# Mutating an antibody against T cell receptor beta variable 6-2

The target is T cell receptor beta variable 6-2: MSLGLLCCGAFSLLWAGPVNAGVTQTPKFRVLKTGQSMTLLCAQDMNHEYMYWYRQDPGMGLRLIHYSVGEGTTAKGEVPDGYNVSRLKKQNFLLGLESAAPSQTSVYFCASSY

The starting antibody Fv, numbered sequentially along each chain: VH: QVQLQQSGAELSKPGASVKMSCKASGYTFTGFTMHWIKQRPGQGLEWIGYIRPSNGDTEYNQNFKDKATLTADKSSSTAYMELSSLTSEDSAVYYCARFSAAFAYWGQGTTLTVSS VL: DIQLTQSPSSLAVSAGDNVTMSCKSSQSLFDEDEEQNKLAWYQQKPGQSPKLLIYWAKYEASGVPDRFTGSGSGTDFTLTISRVQVEDLAIYYCHQDLDGHTFGGGTKLEIK

Predicted structure:
């Protein structure tokens, strides 16, 4: 049995404001078995149009996985393989791992912007 | 815009097989599992199984594992379900649906009628 | 296997009424990894495909009027429709995805 995904932290990475309130990630930390499916929730109530999911890895900085320019739409980022996203409501942007792999062990961040 | 377009109505005889399709558009087909759901006339919803188009993995409801076969063609973004050894109990509407946190996107349904 | 029991099986109300309907699960639907209850609600109008209303017990899907509210946790879940309108005539299904996929038997809502 293999170790799976490590997930942590919520940051508002896309605006210079002093406040990161209003963007939350659920869950903040999990260990997954290889092959396990998992969906992360990013929620904001700031009426922001854009939402983003990133991963951060040692020596690689932040890499965009997927983003959304509005409710019901999604687009691929730099490293979309192995992930899916859903924007079922303007406030909520879901990141899905349909089958967790060891290479997906990372720190995941969501962000939102106008 | 996510759309799931299913193949047209089927009329079949007992003992035959039928293969129906679900063509996806407006999203990356290999990014989500595609599920199939049965609804007999005037009755509720019954989950049949799913296929993961990225690698062909399938899972079946135990009640359908000897009845249904799920496949997908990545090049055409189309999922297929074949039903074998048809009986009158197979007369139903069959939906395809894309799953993430729930079934937010459904096809329009394919009506199968099995009559002697 | 997880069983879902919906009640009542049917009800008829007047437009403007508030209604509630129940979905009970044979075991808890809380997923400790996602920290969500894996329960959804669907509306199916005559002759149409099901439409997602609520996912993870309480989150509204796109285009769903505010009068639809999901609540509950563990084994007991409720869908509430405030100020019911004529177009809400439908069968409502709950659905679990914690272990496999199961639908409840449905609650038929009629408007007098």
């Amino acid at each position: 049995m293999s170790l799976g995904l490590l997930c942590c932290g919520a940051f508002s990475l896309l605006w210079a404001g002093p406040v990161n309130a209003g963007v939350t990630q659920t869950p903040k930390f999990r260990v997954l078995k290889t092959g396990q499916s998992m969906t992360l929730l990013c929620a904001q109530d700031m009426n922001h149009e854009y939402m983003y999911w990133y991963r951060q890895d040692p020596g690689m900085g932040l890499r965009l996985i997927h983003y959304s320019v509005g409710e019901g739409t999604t687009a691929k980022g730099e490293v979309p393989d192995g992930y899916n996203v859903s924007r079922l409501k303007k406030q909520n942007f879901l990141l899905g791992l349909e089958s967790a792999a060891p290479s997906q062990t990372s720190v995941y961040f969501c962000a939102s912007s106008y | 815009q996510v759309q799931l377009q299913q193949s047209g109505a089927e009329l079949s005889k007992p003992g035959a097989s039928v293969k129906m399709s679900c063509k996806a558009s407006g999203y990356t087909f290999t990014g989500f599992t595609m599920h199939w759901i049965k609804q007999r006339p005037g009755q509720g919803l019954e989950w049949i199984g799913y296929i993961r188009p990225s690698n062909g993995d399938t899972e079946y409801n135990q009640n359908f594992k000897d009845k249904a076969t799920l496949t997908a063609d990545k090049s055409s973004s189309t999922a297929y379900m074949e039903l074998s050894s048809l009986t009158s109990e197979d007369s139903a509407v069959y939906y395809c649906a894309r799953f993430s946190a729930a079934f937010a996107y459904w096809g329009q349904g394919t009506t199968l009628t099995v009559s002697s | 296997d997880i069983q879902l029991t919906q009640s009542p099986s049917s009800l008829a109300v007047s437009a403007g009424d508030n209604v509630t309907m129940s979905c009970k699960s044979s075991q808890s639907l809380f997923d400790e990894d996602e920290e969500q209850n894996k329960l959804a609600w669907y509306q199916q109008k005559p002759g149409q495909s099901p439409k997602l209303l609520i996912y993870w017990a309480k989150y509204e899907a796109s285009g769903v009027p505010d009068r639809f509210t999901g609540s509950g946790s563990g084994t007991d879940f409720t869908l509430t429709i405030s100020r019911v309108q004529v177009e809400d005539l439908a069968i409502y299904y709950c659905h679990q995805d914690l272990d496999g996929h199961t639908f409840g038997g449905g609650t038929k809502l009629e408007i007098k």

All structures and binding changes here come from computer prediction, not lab measurement.

## Heavy-chain G31R, light-chain E32W

Heavy-chain Gly31 in CDR-H1 and light-chain Glu32 in CDR-L1 hydrogen-bond through their backbones to target Asn84 and Arg30, respectively. Engineered into the starting design, G31R/E32W loosens predicted binding.

Both bonds survive, and the new arginine forms a salt bridge with target Asp81, but it also approaches target Lys76. That repulsion may be the cost, as may losing an acid near target Arg30.

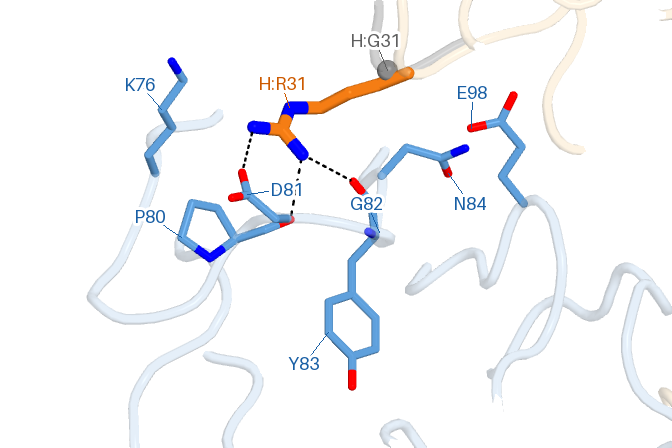
Heavy-chain G31R near target Lys76, Asp81 and Asn84, with the old side chain gray, the new one orange and target residues blue. The close-ups each come from a single predicted structure, whose polar contacts are dashed; the text counts only contacts that most of the models share.

## Light-chain E34I/E60D

Light-chain Glu34 in CDR-L1 rests against target Met38 and Thr39 and hydrogen-bonds to the Thr39 backbone. Glu60 in CDR-L2 forms a salt bridge with target Lys89. If tested, E34I/E60D is expected to come out far behind the starting design.

No reliable bound arrangement emerges. Isoleucine's side chain cannot hydrogen-bond and aspartate has less reach, so either could contribute.

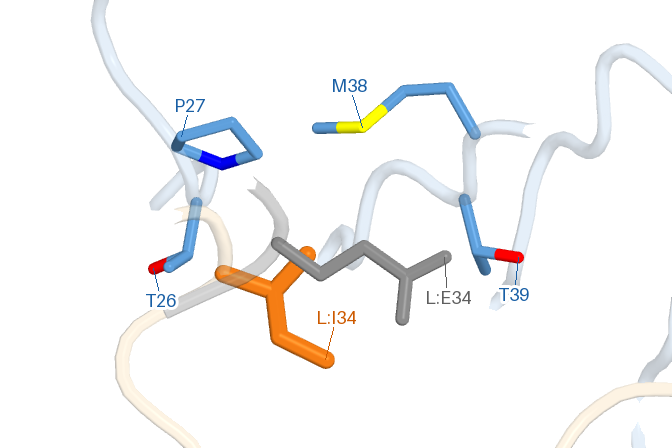
Light-chain E34I beside target Met38 and Thr39.

## Heavy-chain R52Y

Heavy-chain Arg52 in CDR-H2 makes a salt bridge and a hydrogen bond with target Glu98. R52Y, when placed in the starting design, shifts predicted binding favorably and is carried forward.

Tyrosine lies against Glu98, and light-chain Trp56 gains contact with target Leu41. A broad ring may suit this loop better than a flexible charged chain, whose salt bridge must compete with water.

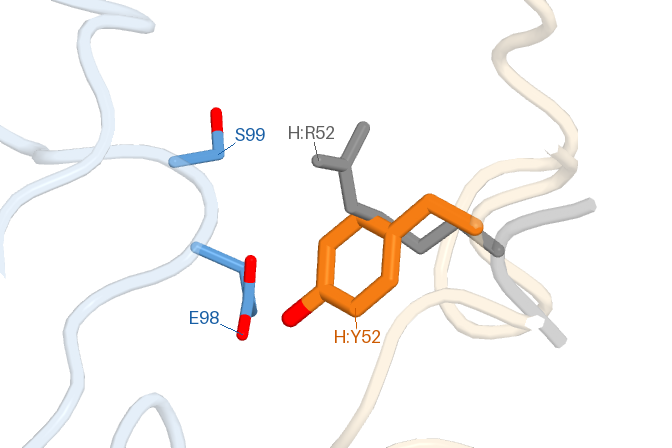
Heavy-chain R52Y beside target Glu98 and Ser99.

## Heavy-chain S100I/A104D

In CDR-H3, heavy-chain Ser100 hydrogen-bonds to target Ser86, and Ala104 touches target Leu88. The binder is changed by S100I/A104D, with no net effect on predicted binding, and the pair is set aside.

Isoleucine covers target Thr39, Asn84, Val85, Ser86 and Leu94, while aspartate takes over the bond to Ser86. Light-chain Tyr55 reaches target Leu94 and Trp56 leaves target Leu41, so gains and losses may cancel.

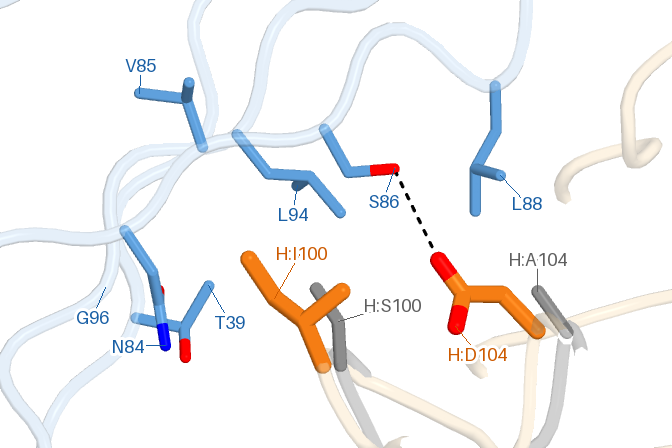
Heavy-chain S100I/A104D facing target Asn84, Ser86, Leu88 and Leu94.

## Heavy-chain S100P

Heavy-chain Ser100, with its bond to target Ser86, now becomes proline. With S100P, the binder likely ranks below the best design so far.

Proline touches target Glu98 instead, and light-chain Trp56 loses target Leu41. Unlike isoleucine, proline gives up the bond without covering the strand, and its ring may also constrain the loop.

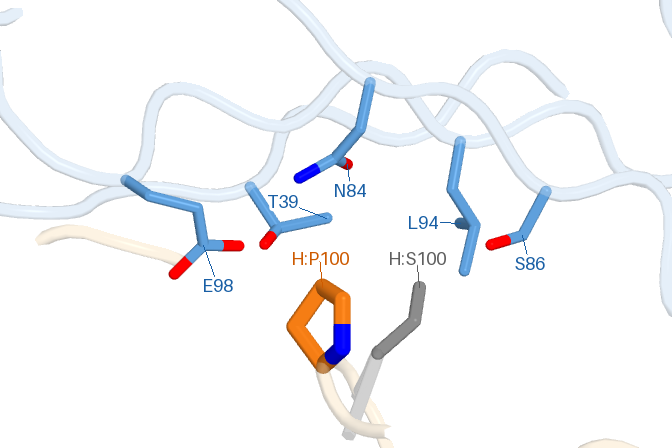
Heavy-chain S100P with target Ser86, Leu94 and Glu98.

## Heavy-chain G31S, light-chain Y55V

Heavy-chain Gly31 has its backbone bond to target Asn84, and light-chain framework residue Tyr55 leans on target Leu88. For the G31S/Y55V variant, predicted affinity improves, and both mutations stay.

Both contacts persist. Heavy-chain Thr28 and Ser100 gain hydrogen bonds to target Lys76 and Asn84, respectively, and Tyr52 reaches target Ser99. The light chain loses some contacts, including Glu60's salt bridge. The smaller valine may let the antibody settle differently, though serine could equally be responsible.

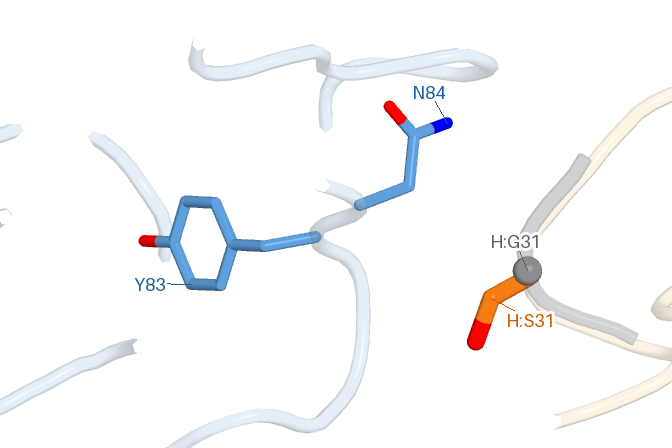
Heavy-chain G31S beside target Tyr83 and Asn84.

## Light-chain D33S

Light-chain Asp33 in CDR-L1 forms a salt bridge with target Arg30 and a hydrogen bond with target Gln36. Engineered into the best design so far, D33S preserves predicted binding and is not adopted.

Serine makes only a backbone bond to Arg30, which suggests that the charge pair adds little.

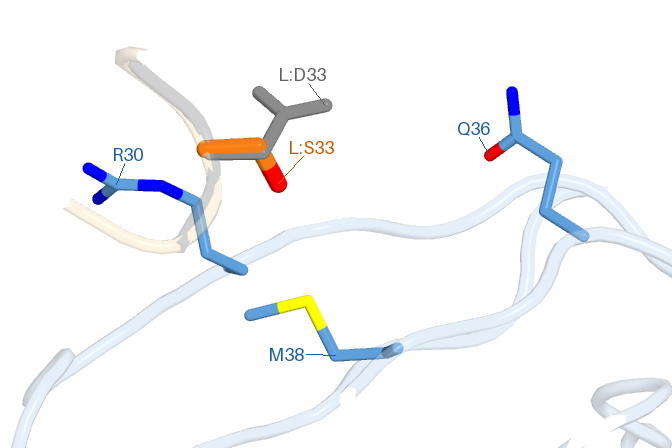
Light-chain D33S near target Arg30, Gln36 and Met38.

## Light-chain Q36D/Y59F

Light-chain Gln36 in CDR-L1 grazes target Thr26 and Leu41, while Tyr59 in CDR-L2 sits against target Leu41 and Asn92. If tested, Q36D/Y59F is expected to fall far behind the best design so far, which stands.

The complex cannot be modelled with confidence. A new charge near Leu41 or the missing tyrosine hydroxyl could be the cause, and this pair cannot separate them.

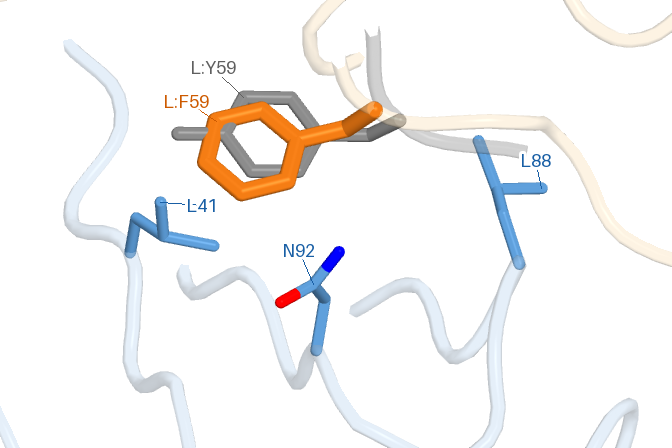
Light-chain Y59F by target Leu41, Leu88 and Asn92.

## Heavy-chain Y105K

Heavy-chain Tyr105 in CDR-H3 only brushes target Gly72. Placed in the best design so far, Y105K leaves predicted binding where it was and is dropped.

Lysine finds no lasting partner on the target. This position probably lies too far out to matter much.

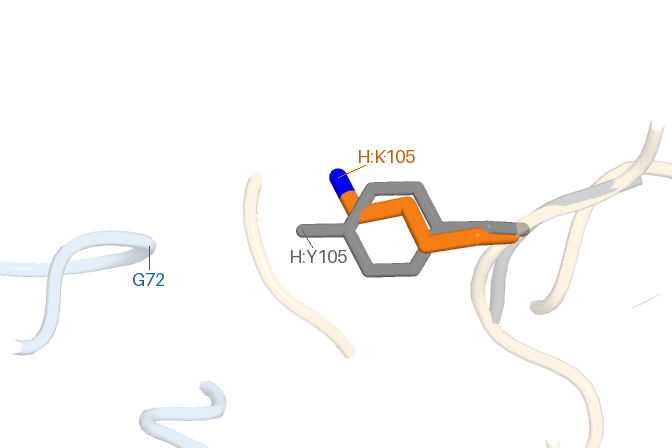
Heavy-chain Y105K near target Gly72.

## Heavy-chain S31Q, light-chain E34Y

Heavy-chain Ser31 bonds through its backbone to target Asn84. Light-chain Glu34 touches target Met38 and bonds to the target's Thr39 backbone. The binder is changed by S31Q/E34Y, and predicted binding is impaired, so neither is kept.

Glutamine only skims the target, and tyrosine bonds to the backbone of target Ser37 instead. The bonds from heavy-chain Thr28 and light-chain Asp33 also disappear. Either larger residue may displace its loop.

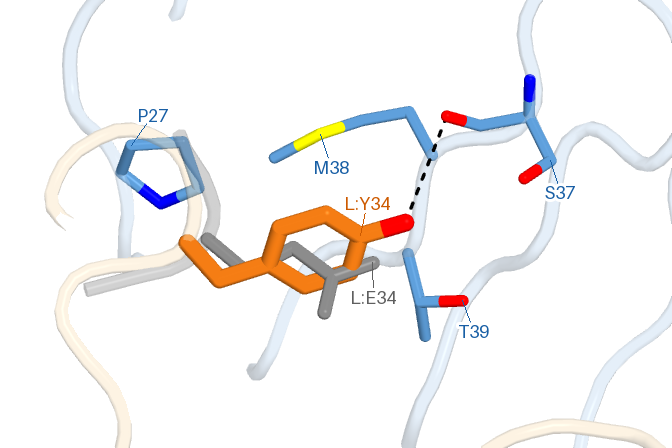
Light-chain E34Y beside target Ser37, Met38 and Thr39.

## Heavy-chain S100I, light-chain S62Q

Heavy-chain Ser100 now hydrogen-bonds to target Asn84 and Ser86, and light-chain Ser62 in CDR-L2 touches target Glu71. With S100I/S62Q, the binder likely ranks alongside the best design so far, which remains in place.

Isoleucine covers target Asn84 through Ser86 and Leu94, glutamine extends to target Gly72, and light-chain Glu60 regains its salt bridge. These contacts may only make up for the lost hydrogen bonds.

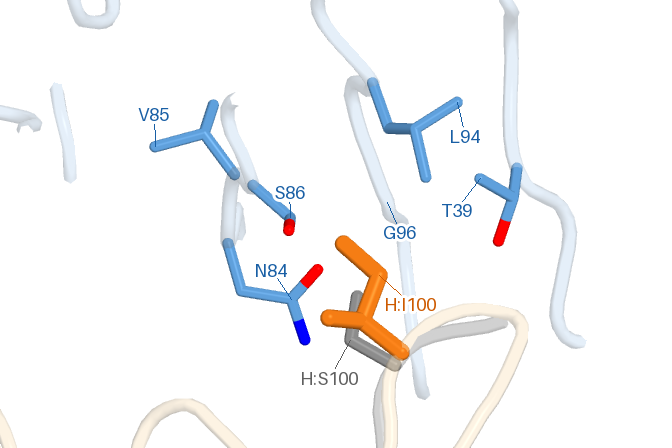
Heavy-chain S100I facing target Asn84, Val85, Ser86 and Leu94.

## Light-chain Y59K

Light-chain Tyr59, against target Leu41 and Asn92, is replaced on its own. For the Y59K variant, predicted affinity declines sharply, and the mutation is discarded.

No dependable complex is predicted. Lysine puts a charge beside a hydrophobic leucine and has neither ring nor hydroxyl. Together with the earlier phenylalanine variant, this suggests that the site prefers the whole tyrosine.

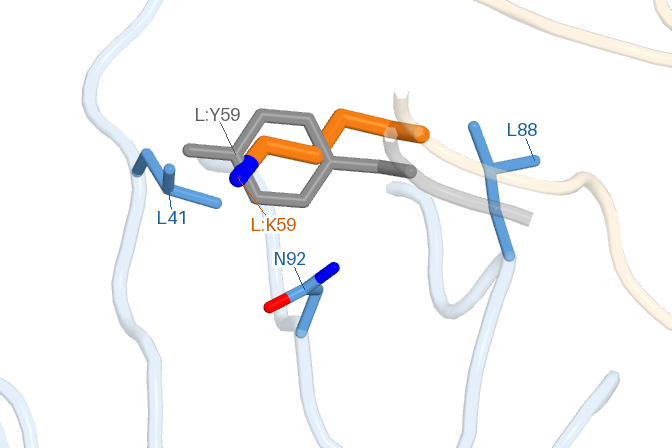
Light-chain Y59K by target Leu41, Leu88 and Asn92.

## Heavy-chain S100I/A104D alongside Ser31 and light-chain Val55

This pair returns in a changed setting, where heavy-chain Ser100 bonds to target Asn84 and Ser86 and Ala104 has no steady target contact. Engineered into the best design so far, S100I/A104D tightens predicted binding and is carried forward.

Isoleucine again covers target Asn84 through Ser86 and Leu94, while aspartate just reaches Ser86. Heavy-chain Thr33 gains target Glu98, and light-chain Asp33 loses its bond to target Gln36. The pair was neutral before G31S/Y55V, so those mutations may let it fit better, though the contacts do not show how.

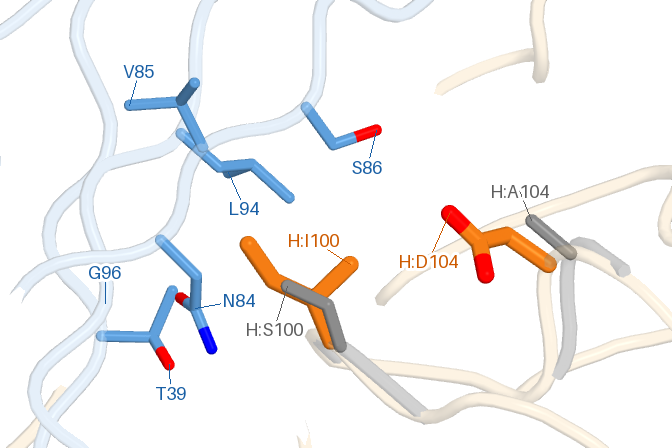
Heavy-chain S100I/A104D facing target Asn84, Val85, Ser86 and Leu94.

## Light-chain D33L/E60I

Light-chain Asp33 and Glu60 form salt bridges with target Arg30 and Lys89, respectively. If tested, D33L/E60I is expected to come out level with the best design so far, so both acids stay.

Leucine lies against target Arg30, Leu32 and Met38, and isoleucine keeps the packing and backbone bond with Lys89. Nonpolar contact can apparently stand in for both salt bridges.

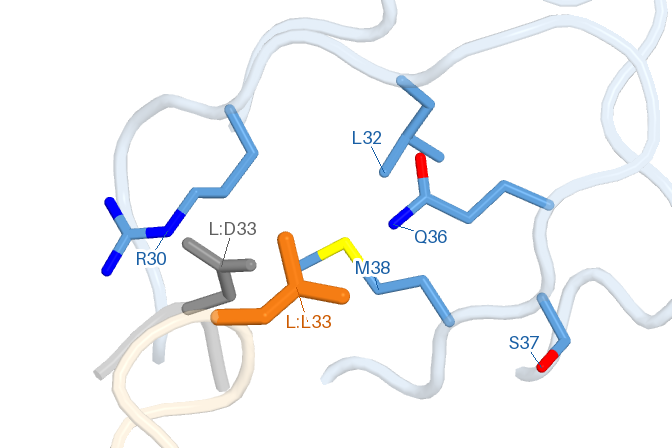
Light-chain D33L among target Arg30, Leu32 and Met38.

## Heavy-chain F32I, light-chain S62G

Heavy-chain Phe32 in CDR-H1 rests on target Asn84, and light-chain Ser62 on target Glu71. Placed in the best design so far, F32I/S62G shifts predicted binding very unfavorably and is rejected.

Isoleucine still meets Asn84, but glycine makes only glancing contacts, and heavy-chain Ile100 loses target Leu94. Removing the ring may unsettle the heavy-chain loops, or glycine may loosen CDR-L2. These modest contact changes do not fully explain so large a drop.

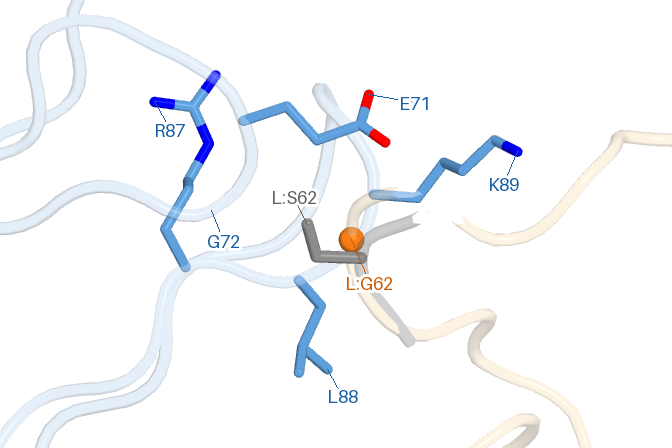
Light-chain S62G near target Glu71, Arg87, Leu88 and Lys89.

## Heavy-chain F32D/Y52R

Heavy-chain Phe32 touches target Asn84, and Tyr52 lies against target Glu98 and Ser99. The binder is changed by F32D/Y52R, and the predicted result is weaker binding, so both rings are retained.

Aspartate hydrogen-bonds to Asn84 and arginine restores the Glu98 salt bridge, while light-chain Tyr59 loses target Asn92. The added polar bonds seem not to replace the aromatic packing. This agrees with the earlier R52Y result, though position 32 may share the cost.

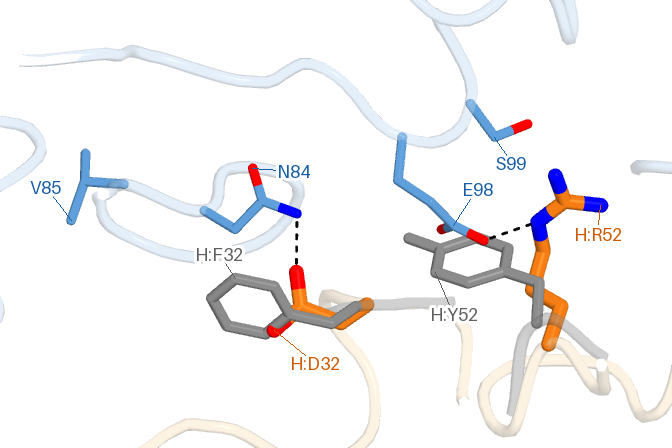
Heavy-chain Y52R/F32D with target Asn84, Val85, Glu98 and Ser99.

## Heavy-chain I100L, light-chain A61G

Heavy-chain Ile100 covers target Asn84 through Ser86 and Leu94, while light-chain Ala61 in CDR-L2 lightly touches target Leu88 and Lys89. With I100L/A61G, the binder likely ranks alongside the best design so far, and neither mutation is adopted.

Leucine covers the same patch plus target Thr39, and glycine stays marginal. The patch appears to accept either branched hydrophobic side chain.

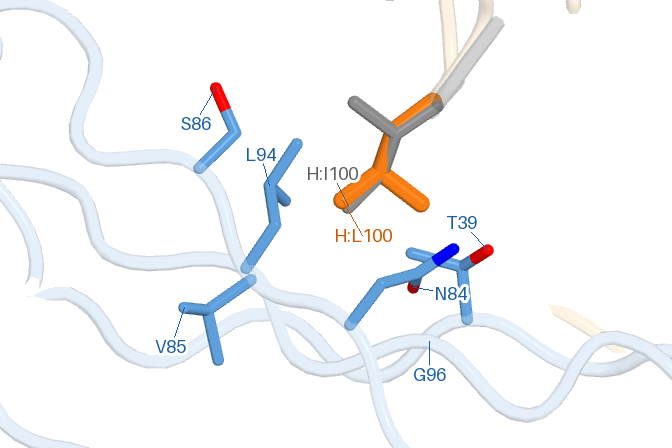
Heavy-chain I100L facing target Thr39, Asn84, Val85, Ser86 and Leu94.

## The resulting design

The best design overall carries heavy-chain G31S/R52Y/S100I/A104D and light-chain Y55V. It is predicted to bind far better than the start, through a confidently modelled interface.

Its sequence is: VH: QVQLQQSGAELSKPGASVKMSCKASGYTFTSFTMHWIKQRPGQGLEWIGYIYPSNGDTEYNQNFKDKATLTADKSSSTAYMELSSLTSEDSAVYYCARFIAAFDYWGQGTTLTVSS VL: DIQLTQSPSSLAVSAGDNVTMSCKSSQSLFDEDEEQNKLAWYQQKPGQSPKLLIVWAKYEASGVPDRFTGSGSGTDFTLTISRVQVEDLAIYYCHQDLDGHTFGGGTKLEIK

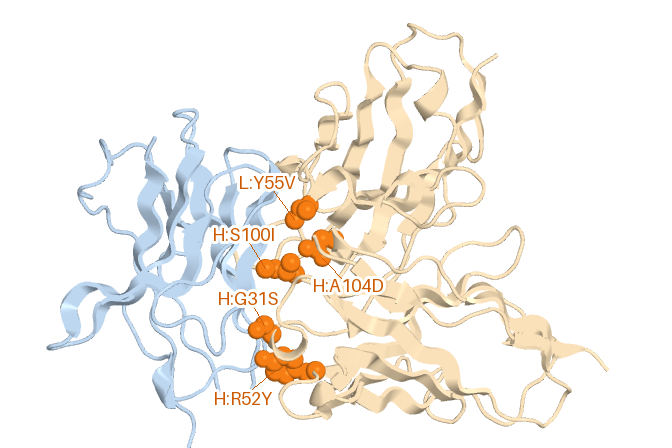
The final complex, with the target pale blue, the binder pale orange and the side chains that differ from the start as orange spheres.

## What this target wants from a binder

The predictions favor covering the target's strands with aromatic and branched hydrophobic side chains. The clearest evidence, from single mutations, is for tyrosine at light-chain 59 against target Leu41 and Asn92, and tyrosine at heavy-chain 52 against target Glu98 and Ser99.

Between them, isoleucine or leucine at heavy-chain 100 covers target Asn84 through Ser86 and Leu94, while light-chain Trp56 meets target Thr39 and Leu94. The predicted gain with isoleucine appears only in combination with heavy-chain Asp104, Ser31 and light-chain Val55.

Paired mutations give weaker support for a small residue at heavy-chain 31 and phenylalanine at 32, both by target Asn84, and for light-chain Glu34 bonding to the target's Thr39 backbone. Salt bridges seem to count for less, since light-chain 33 and 60 accept uncharged residues. Heavy-chain 105 also tolerates change.

The predictions argue against lysine at light-chain 59, proline at heavy-chain 100 and arginine at heavy-chain 52. They also suggest caution with long side chains at heavy-chain 31, with removing the ring at heavy-chain 32, and with phenylalanine at light-chain 59 or glycine at light-chain 62, although each was tried only with another mutation.